# Designing an antibody against V-type ATP synthase subunit F

The target is V-type ATP synthase subunit F from a Thermoprotei archaeon.

Target sequence: MTIVAIGSDISIESLKILGARVLLVKDIENKDELAQIYSTILDSRAVIIEEELYKVVSNDLENILSTMSRPPLLIVVPNFKKPETDRLKELHERISLAIGVKLKWSK

Starting antibody Fv, numbered sequentially along each chain: VH: EVQLQESGPGLVQPSQSLSITCTVSGFTHKNYASHWVRQSPGKGLEWLGVIYAQGFTIYNAAFISRLSISKDNSKSQVFFKMNSLQTNDTAIYFCVRKEGNHIDKAYWGQGTLVTVSA VL: DVLMTQTPLSLPVSLGDQASISCRSSQTLLNYKGENILEWYLQKPGQSPKLLIYKASNRASGVPDRFSGSGSGTDFTLKISRVEAADLGVYYCFQLVAFPRTFGGGTKLEIK

Backbone model:
């Protein structure tokens, strides 16, 4: 229940099937939405985040995470602009490929 | 040469707000953290909060209800605001800048004394 | 909050003596990479604190090699091999592993 998916497209909602809580970001330039992204990441055990959103937050986030005893596992995935069925399949495949690398990073 | 300079009000009456400006010069690194720390005889050194280069803030929970930290990159300034001051908020207030992932460099301002007195 | 306990509170010395200052934390200061995210500061009278040691054992730029830091996890020590007049003041440990960041209560290094 501490897994969170953060994305800008409605297709990220499909990750609720995996038990993830979803944060849908409407305006990456909005200060309140940015603050919510940071706080959500810092309060979670594992986070799946769209690459374009990650680029915006990564500098401050890396500065914070580098000091932590137990930082969240962070899995960066590309956003999807494909039909719904293709998006779900592609997202599941990318998460599967990323888990090993991100689990070792988190160690 | 990196220099930080705090500018504050000196004397504040109880229940009023405190505003302090930290002006940073000579700092060219794009990644950083700007911390606020105060020092008082009763409580020693207390960390109050931090603002990072992209604007994310983290506050000490003991102060979060009355504390706001912000910045203006175009003026190279960091702002500290604390509401509802009481006499036990009397302290020297410092701004502190640390370079991003290079934790071996910390730059402190000279501190500004804030006295809260009726 | 992580409690940082320094001992002694006051450490009287003669110039040239070796000095040893202890800092104990209520939880581990190791980050996920196995680094101790602990700093030591010296505050001389009328001045702002100045960084001496970062990551428990690394001297900051310009800090003499008579200063050394050691320890890991929850127990840390700062040693000064030969105390000089410029070393007098209050020493603080500071953790950056957890929020809020917290300081120790300080150790005053002073002349007997």
């Amino acid at each position: 229940m501490t897994i969170v998916a953060i994305g800008s497209d409605i297709s990220i909602e499909s990750l609720k099937i995996l038990g993830a809580r979803v944060l849908l970001v409407k305006d990456i330039e909005n200060k309140d939405e940015l603050a919510q992204i940071y706080s959500t990441i810092l309060d979670s055990r594992a986070v799946i985040i769209e690459e374009e959103l990650y680029k915006v937050v990564s500098n401050d986030l890396e500065n914070i995470l580098s000091t932590m005893s137990r930082p969240p596992l962070l899995i960066v995935v590309p956003n999807f602009k494909k039909p719904e069925t293709d998006r779900l399949k592609e997202l599941h495949e990318r998460i599967s490929l990323a888990i090993g690398v991100k689990l070792k990073w988190s160690k | 040469e990196v220099q930080l300079q705090e500018s504050g009000p000196g004397l504040v009456q109880p229940s009023q707000s405190l505003s302090i400006t930290c002006t940073v010069s000579g700092f060219t690194h794009k990644n950083y953290a700007s911390h606020w720390v105060r020092q008082s005889p009763g409580k020693g050194l207390e960390w109050l909060g931090v603002i990072y280069a992209q604007g994310f803030t983290i506050y000490n929970a003991a102060f979060i209800s009355r504390l706001s930290i912000s910045k203006d990159n175009s003026k190279s300034q960091v702002f500290f605001k604390m509401n509802s001051l009481q006499t036990n908020d009397t302290a020297i207030y410092f701004c502190v800048r640390k370079e991003g992932n290079h934790i071996d460099k910390a730059y402190w301002g000279q501190g500004t004394l804030v006295t809260v007195s009726a | 909050d992580v409690l940082m306990t320094q001992t002694p509170l006051s450490l009287p010395v003669s110039l040239g003596d070796q000095a040893s200052i202890s800092c104990r934390s209520s939880q581990t200061l190791l980050n996920y990479k196995g680094e101790n995210i602990l700093e030591w500061y010296l505050q001389k009278p009328g001045q702002s604190p100045k960084l001496l040691i970062y990551k428990a054992s690394n001297r900051a730029s310009g800090v003499p090699d008579r200063f050394s830091g050691s320890g890991s996890g929850t127990d840390f020590t700062l040693k000064i091999s030969r105390v000089e007049a410029a070393d007098l003041g209050v020493y603080y440990c500071f953790q950056l592993v957890a929020f809020p960041r917290t300081f120790g209560g300080g150790t005053k290094l002073e002349i007997k």

All structures and outcomes here are computed predictions that no experiment has verified.

## Heavy-chain A33→L and F56→Y, light-chain L96→F

If these three changes are made, the antibody is predicted to bind better. Heavy-chain L33 in CDR-H1 reaches target N63, where alanine had no steady contact. Heavy-chain Y56 in CDR-H2 keeps phenylalanine's contacts with target Y38, L42 and I64.

In CDR-L3, light-chain F96 keeps a backbone hydrogen bond to target T67 and now also rests against it, while light-chain F99 loses target I64. Larger side chains may fill the interface better, though no single change can take the credit. This candidate becomes the parent sequence.

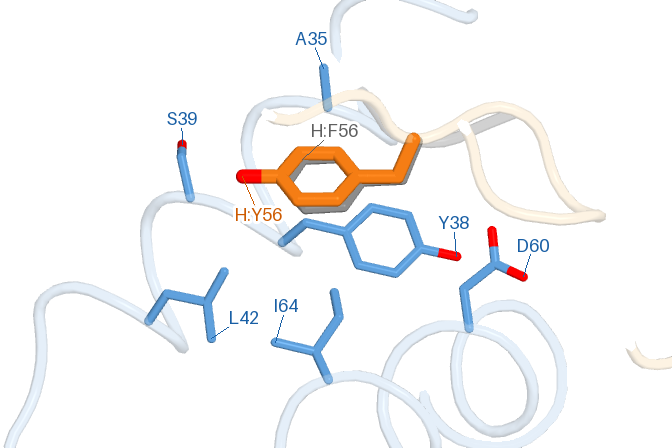
Heavy-chain F56→Y near target Y38, L42 and I64, with the old side chain gray, the new one orange and target residues blue. Dashes in these pictures mark polar contacts in a single prediction; the text follows the consensus of the predictions, so the two can differ.

## Heavy-chain Q54→L

For the Q54→L variant, predicted affinity improves. This CDR-H2 glutamine donated or accepted hydrogen bonds with target Y38 and the backbone of target V56. Leucine gives those up and nestles against target V56 and V57, keeping both the contact with D60 and the backbone hydrogen bond to it.

Covering two greasy valines is probably worth more than polar bonds that water could also supply. L54 joins the parent sequence.

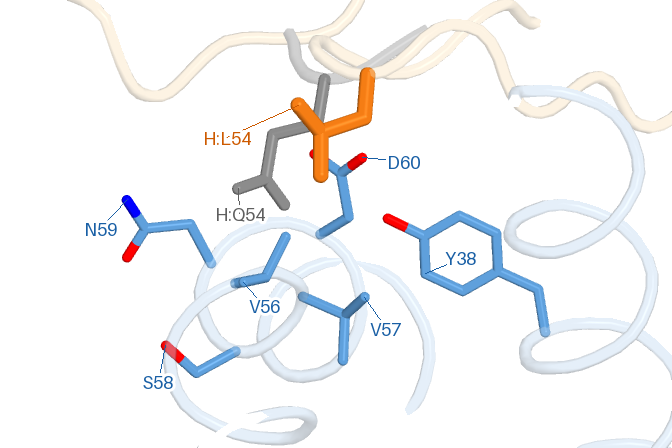
Heavy-chain Q54→L beside target Y38, V56, V57 and D60.

## Heavy-chain T57→P

T57→P is a predicted gain for binding. Neither residue makes steady contact with the target, and neighbouring heavy-chain Y56 loses target I64, so the contacts don't explain the result. Proline restricts the backbone and may steady CDR-H2 in a useful shape. P57 is carried forward.

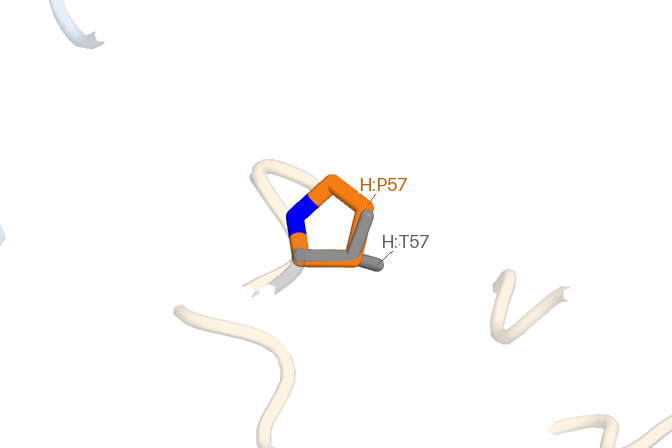
Heavy-chain T57→P, with no target residue close enough to draw.

## Heavy-chain Y32→H and Y56→F, light-chain Y32→R

Modelled binding after these changes is weaker. Heavy-chain H32 in CDR-H1 only grazes target D60 and N63, as tyrosine did. Heavy-chain F56 retains target A35 and Y38 but loses L42.

In CDR-L1, light-chain R32 keeps the backbone hydrogen bond with target M68 and the contact with P71, but loses S66. Either lost contact could matter. The parent sequence stays.

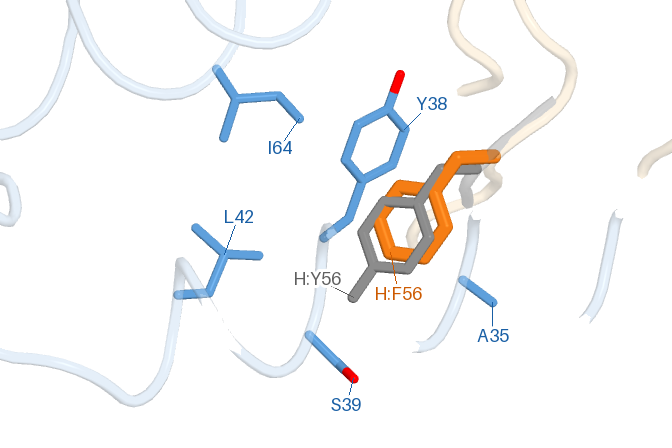
Heavy-chain Y56→F near target A35, Y38 and L42.

## Heavy-chain N31→L, light-chain I37→S and V97→L

If these changes are made, the antibody is expected to bind far worse. The candidate has no reliable placement on the target, so its new contacts are unknown.

In the parent sequence, heavy-chain N31 touches target N59 and hydrogen-bonds to N63, a bond leucine's side chain cannot make. Light-chain I37 leans on target T67, and serine offers less nonpolar surface. Light-chain V97 just brushes target T67, M68 and S69. Any of the changes could be responsible, and none is kept.

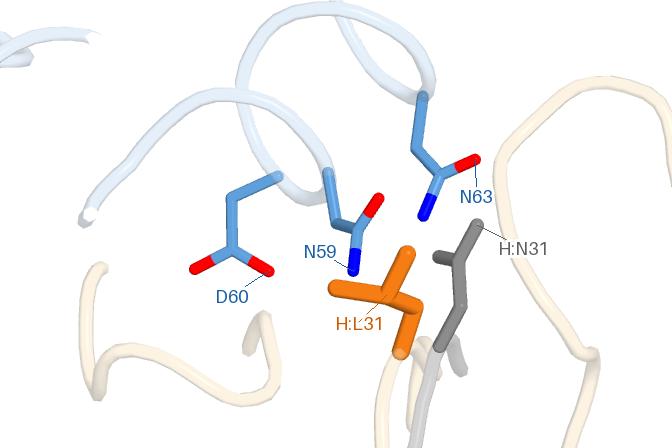
Heavy-chain N31→L, laid onto the parent's pose, near target N59, D60 and N63.

## Heavy-chain H29→D

For the H29→D variant, computed affinity declines sharply. Neither residue has a steady target contact, but nearby heavy-chain N31 loses its hydrogen bond to target N63. The new negative charge may disturb CDR-H1, or sit poorly near a helix that carries the acidic D60 and E62. H29 stays.

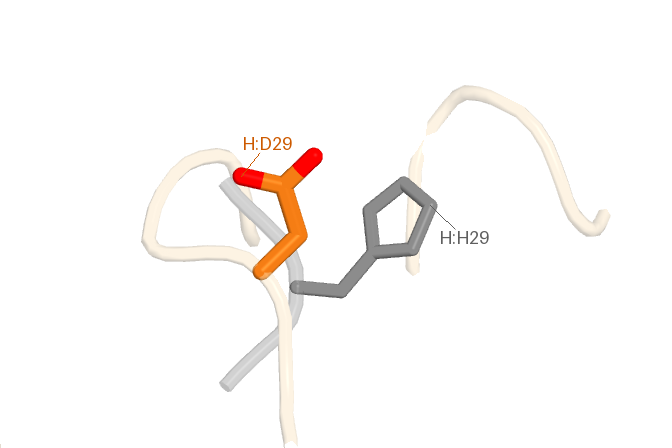
Heavy-chain H29→D, with no target residue within drawing range.

## Heavy-chain Y32→T

Y32→T is a large predicted loss for binding. Tyrosine's faint contact with target D60 and N63 disappears, which seems too little to explain the drop. The ring may instead support CDR-H1, positioning heavy-chain N31 and L33 on either side. The change is dropped.

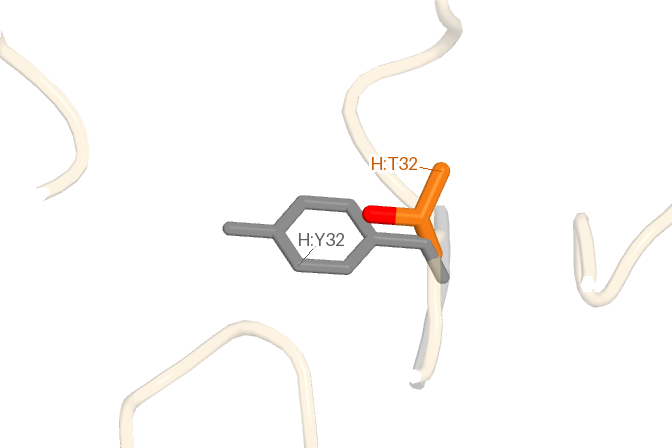
Heavy-chain Y32→T, with no target residue near enough to show.

## Heavy-chain I103→P

Predicted binding after I103→P is about the same. Neither side chain at this CDR-H3 position engages the target steadily, and the loop appears to tolerate proline. The parent sequence keeps I103.

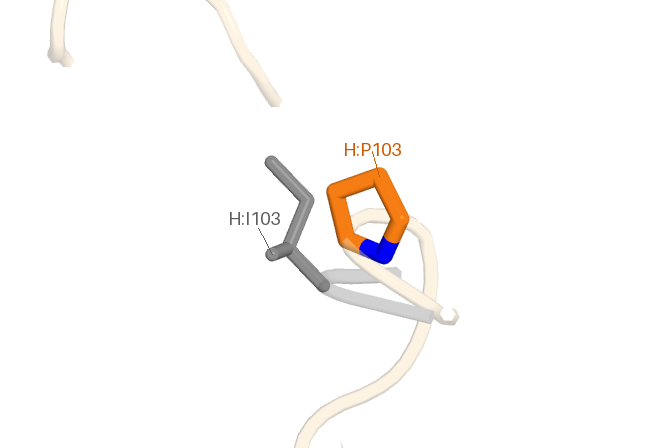
Heavy-chain I103→P, with no target residue close enough to draw.

## Heavy-chain Y32→R

If Y32→R is made, the antibody is predicted to bind far worse. Arginine could in principle pair with target D60, but it forms no steady contact and loses tyrosine's light touch on D60 and N63. A flexible, charged chain may be a poor substitute for a supporting ring. Y32 stays.

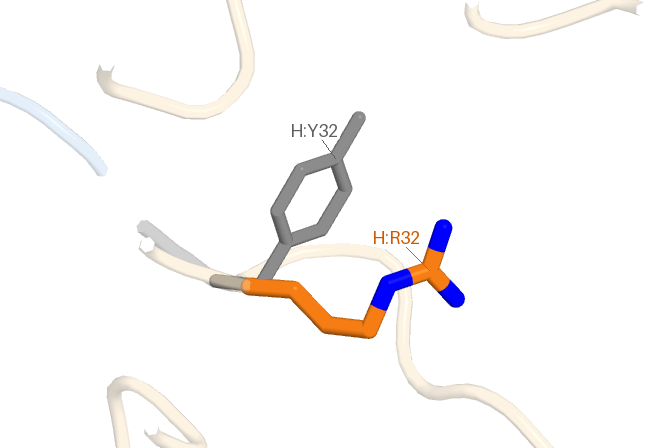
Heavy-chain Y32→R, with no target residue within drawing range.

## Heavy-chain L54→Y

For the L54→Y variant, modelled affinity declines steeply. In the parent sequence, leucine sits against target L34, V56 and V57. Tyrosine leaves all three, staying with D60 while touching and hydrogen-bonding to N59.

The surrounding contacts shift too. Heavy-chain G55 and Y56 gain backbone hydrogen bonds to target D60, and Y56 trades target A35 for I64. Heavy-chain N31 and L33 lose their packing against target N59 and N63, respectively. The ring probably fits the hydrophobic patch badly, and the extra hydrogen bonds don't appear to compensate. L54 stays.

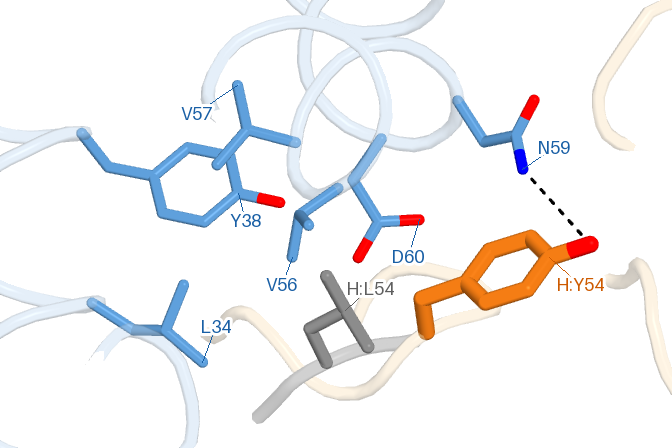
Heavy-chain L54→Y near target L34, V56, V57, N59 and D60.

## Heavy-chain L54→M

L54→M is a predicted loss for binding, though a smaller one than with tyrosine. Methionine holds on to target L34, V56 and D60, including the backbone hydrogen bond, but misses V57. Leucine's branched shape seems to fill this patch better than a flexible, unbranched chain, and it is retained.

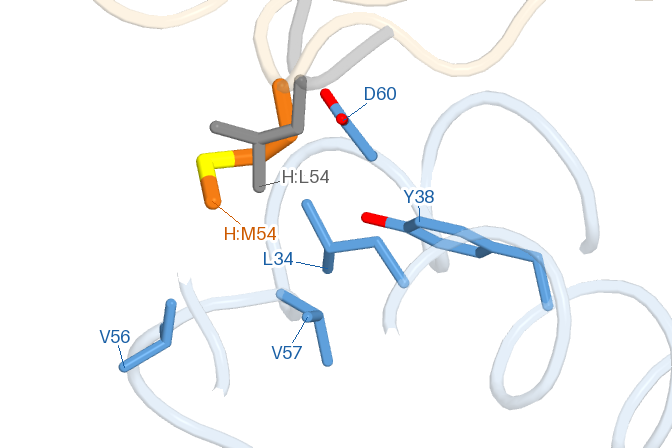
Heavy-chain L54→M beside target L34, V56, V57 and D60.

## Heavy-chain Y52→G

Computed binding after Y52→G is much weaker. This CDR-H2 tyrosine lies across target D60, N63 and I64, whereas glycine only skims D60.

Heavy-chain L33 and I58 pick up target I64, and heavy-chain I103 reaches N63. Meanwhile, heavy-chain N31 loses target N59 and heavy-chain L54 loses V56. Removing the ring probably leaves a gap that these shifts cannot repair. Y52 stays.

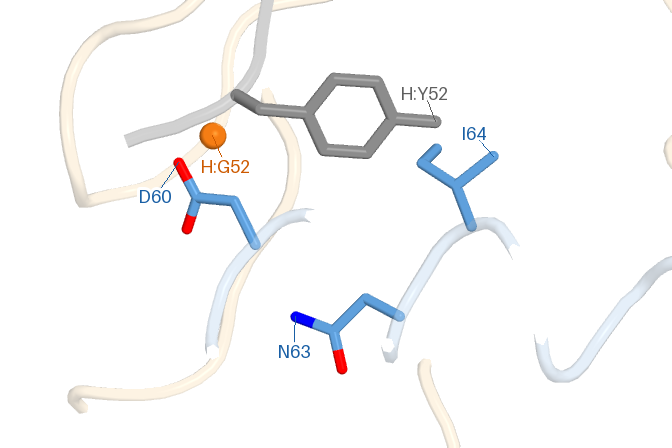
Heavy-chain Y52→G next to target D60, N63 and I64.

## Heavy-chain Y32→W

If Y32→W is made, the antibody is expected to bind far worse. Tryptophan loses the glancing contact with target D60 and N63, as threonine and arginine did. An aromatic ring alone is not enough, which suggests that tyrosine's particular size and shape suit the loop. The parent sequence is unchanged.

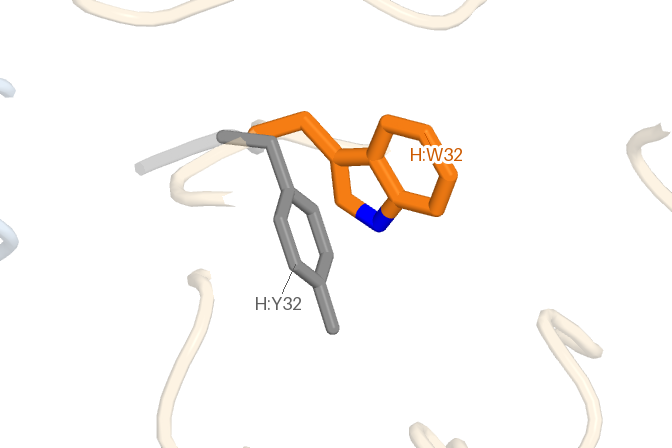
Heavy-chain Y32→W, with no target residue near enough to show.

## Heavy-chain Y56→F and I58→V, light-chain I37→L

For this variant, predicted affinity declines sharply. Heavy-chain F56 keeps target A35 and Y38 but trades L42 for I64, and the shorter heavy-chain V58 gives up isoleucine's slight contact with L42. Light-chain L37 still meets target T67, but light-chain F96 loses its backbone hydrogen bond to that residue.

Two parts of the interface seem to loosen, and the blame can't be assigned to one change. None is carried forward.

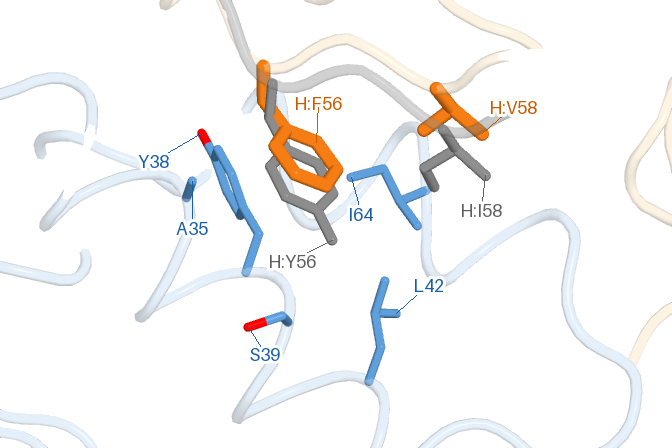
Heavy-chain Y56→F and I58→V near target A35, Y38, L42 and I64.

## Light-chain Y32→T

Y32→T in CDR-L1 is a large modelled loss for binding. Tyrosine spans target S66 and P71 while its backbone hydrogen-bonds with that of M68. Threonine keeps only P71. A longer side chain may help hold the two backbones together, since arginine preserved that bond in an earlier candidate. Tyrosine stays.

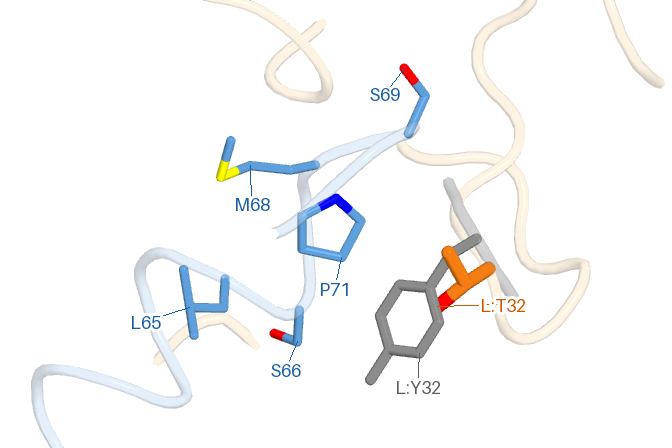
Light-chain Y32→T beside target S66, M68 and P71.

## The final design

The best candidate carries heavy-chain A33→L, Q54→L, F56→Y and T57→P, plus light-chain L96→F. It is predicted to bind far better than the starting antibody, with a confidently modelled interface.

Final sequence: VH: EVQLQESGPGLVQPSQSLSITCTVSGFTHKNYLSHWVRQSPGKGLEWLGVIYALGYPIYNAAFISRLSISKDNSKSQVFFKMNSLQTNDTAIYFCVRKEGNHIDKAYWGQGTLVTVSA VL: DVLMTQTPLSLPVSLGDQASISCRSSQTLLNYKGENILEWYLQKPGQSPKLLIYKASNRASGVPDRFSGSGSGTDFTLKISRVEAADLGVYYCFQFVAFPRTFGGGTKLEIK

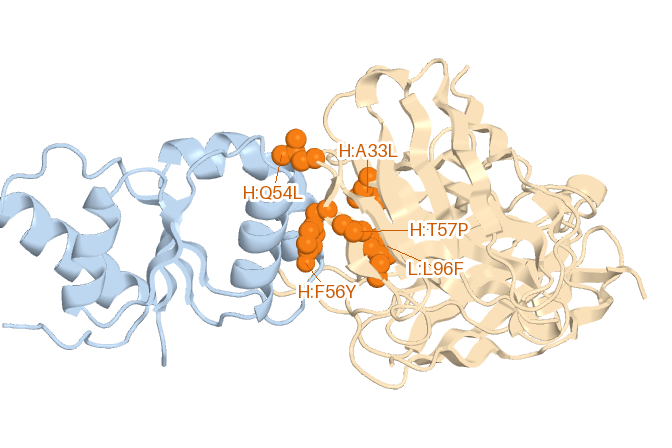
The final complex, with the target pale blue, the antibody pale orange and side chains that differ from the start as orange spheres.

## What this target wants

The predictions favor a branched hydrophobic residue at heavy-chain 54, where leucine covers target L34, V56 and V57 and outperforms glutamine, methionine and tyrosine. They favor tyrosine at heavy-chain 52, across target D60, N63 and I64, and at light-chain 32, against target S66 and P71.

Other preferences are less certain because they were tested only in combination. Heavy-chain Y56 provides a ring for target A35, Y38 and L42, while heavy-chain N31 and L33 give target N63 a polar partner and a nonpolar one. Light-chain I37 and F96 supply nonpolar bulk around target T67. Light-chain K33 forms a salt bridge with target E62, though it was never varied.

Away from the main contacts, the predictions favor H29, Y32 and P57 in the heavy chain, possibly for loop shape. They argue against aspartate at heavy-chain 29, against shrinking the interface tyrosines, and against trading the hydrophobic fit at heavy-chain 54 for extra hydrogen bonds.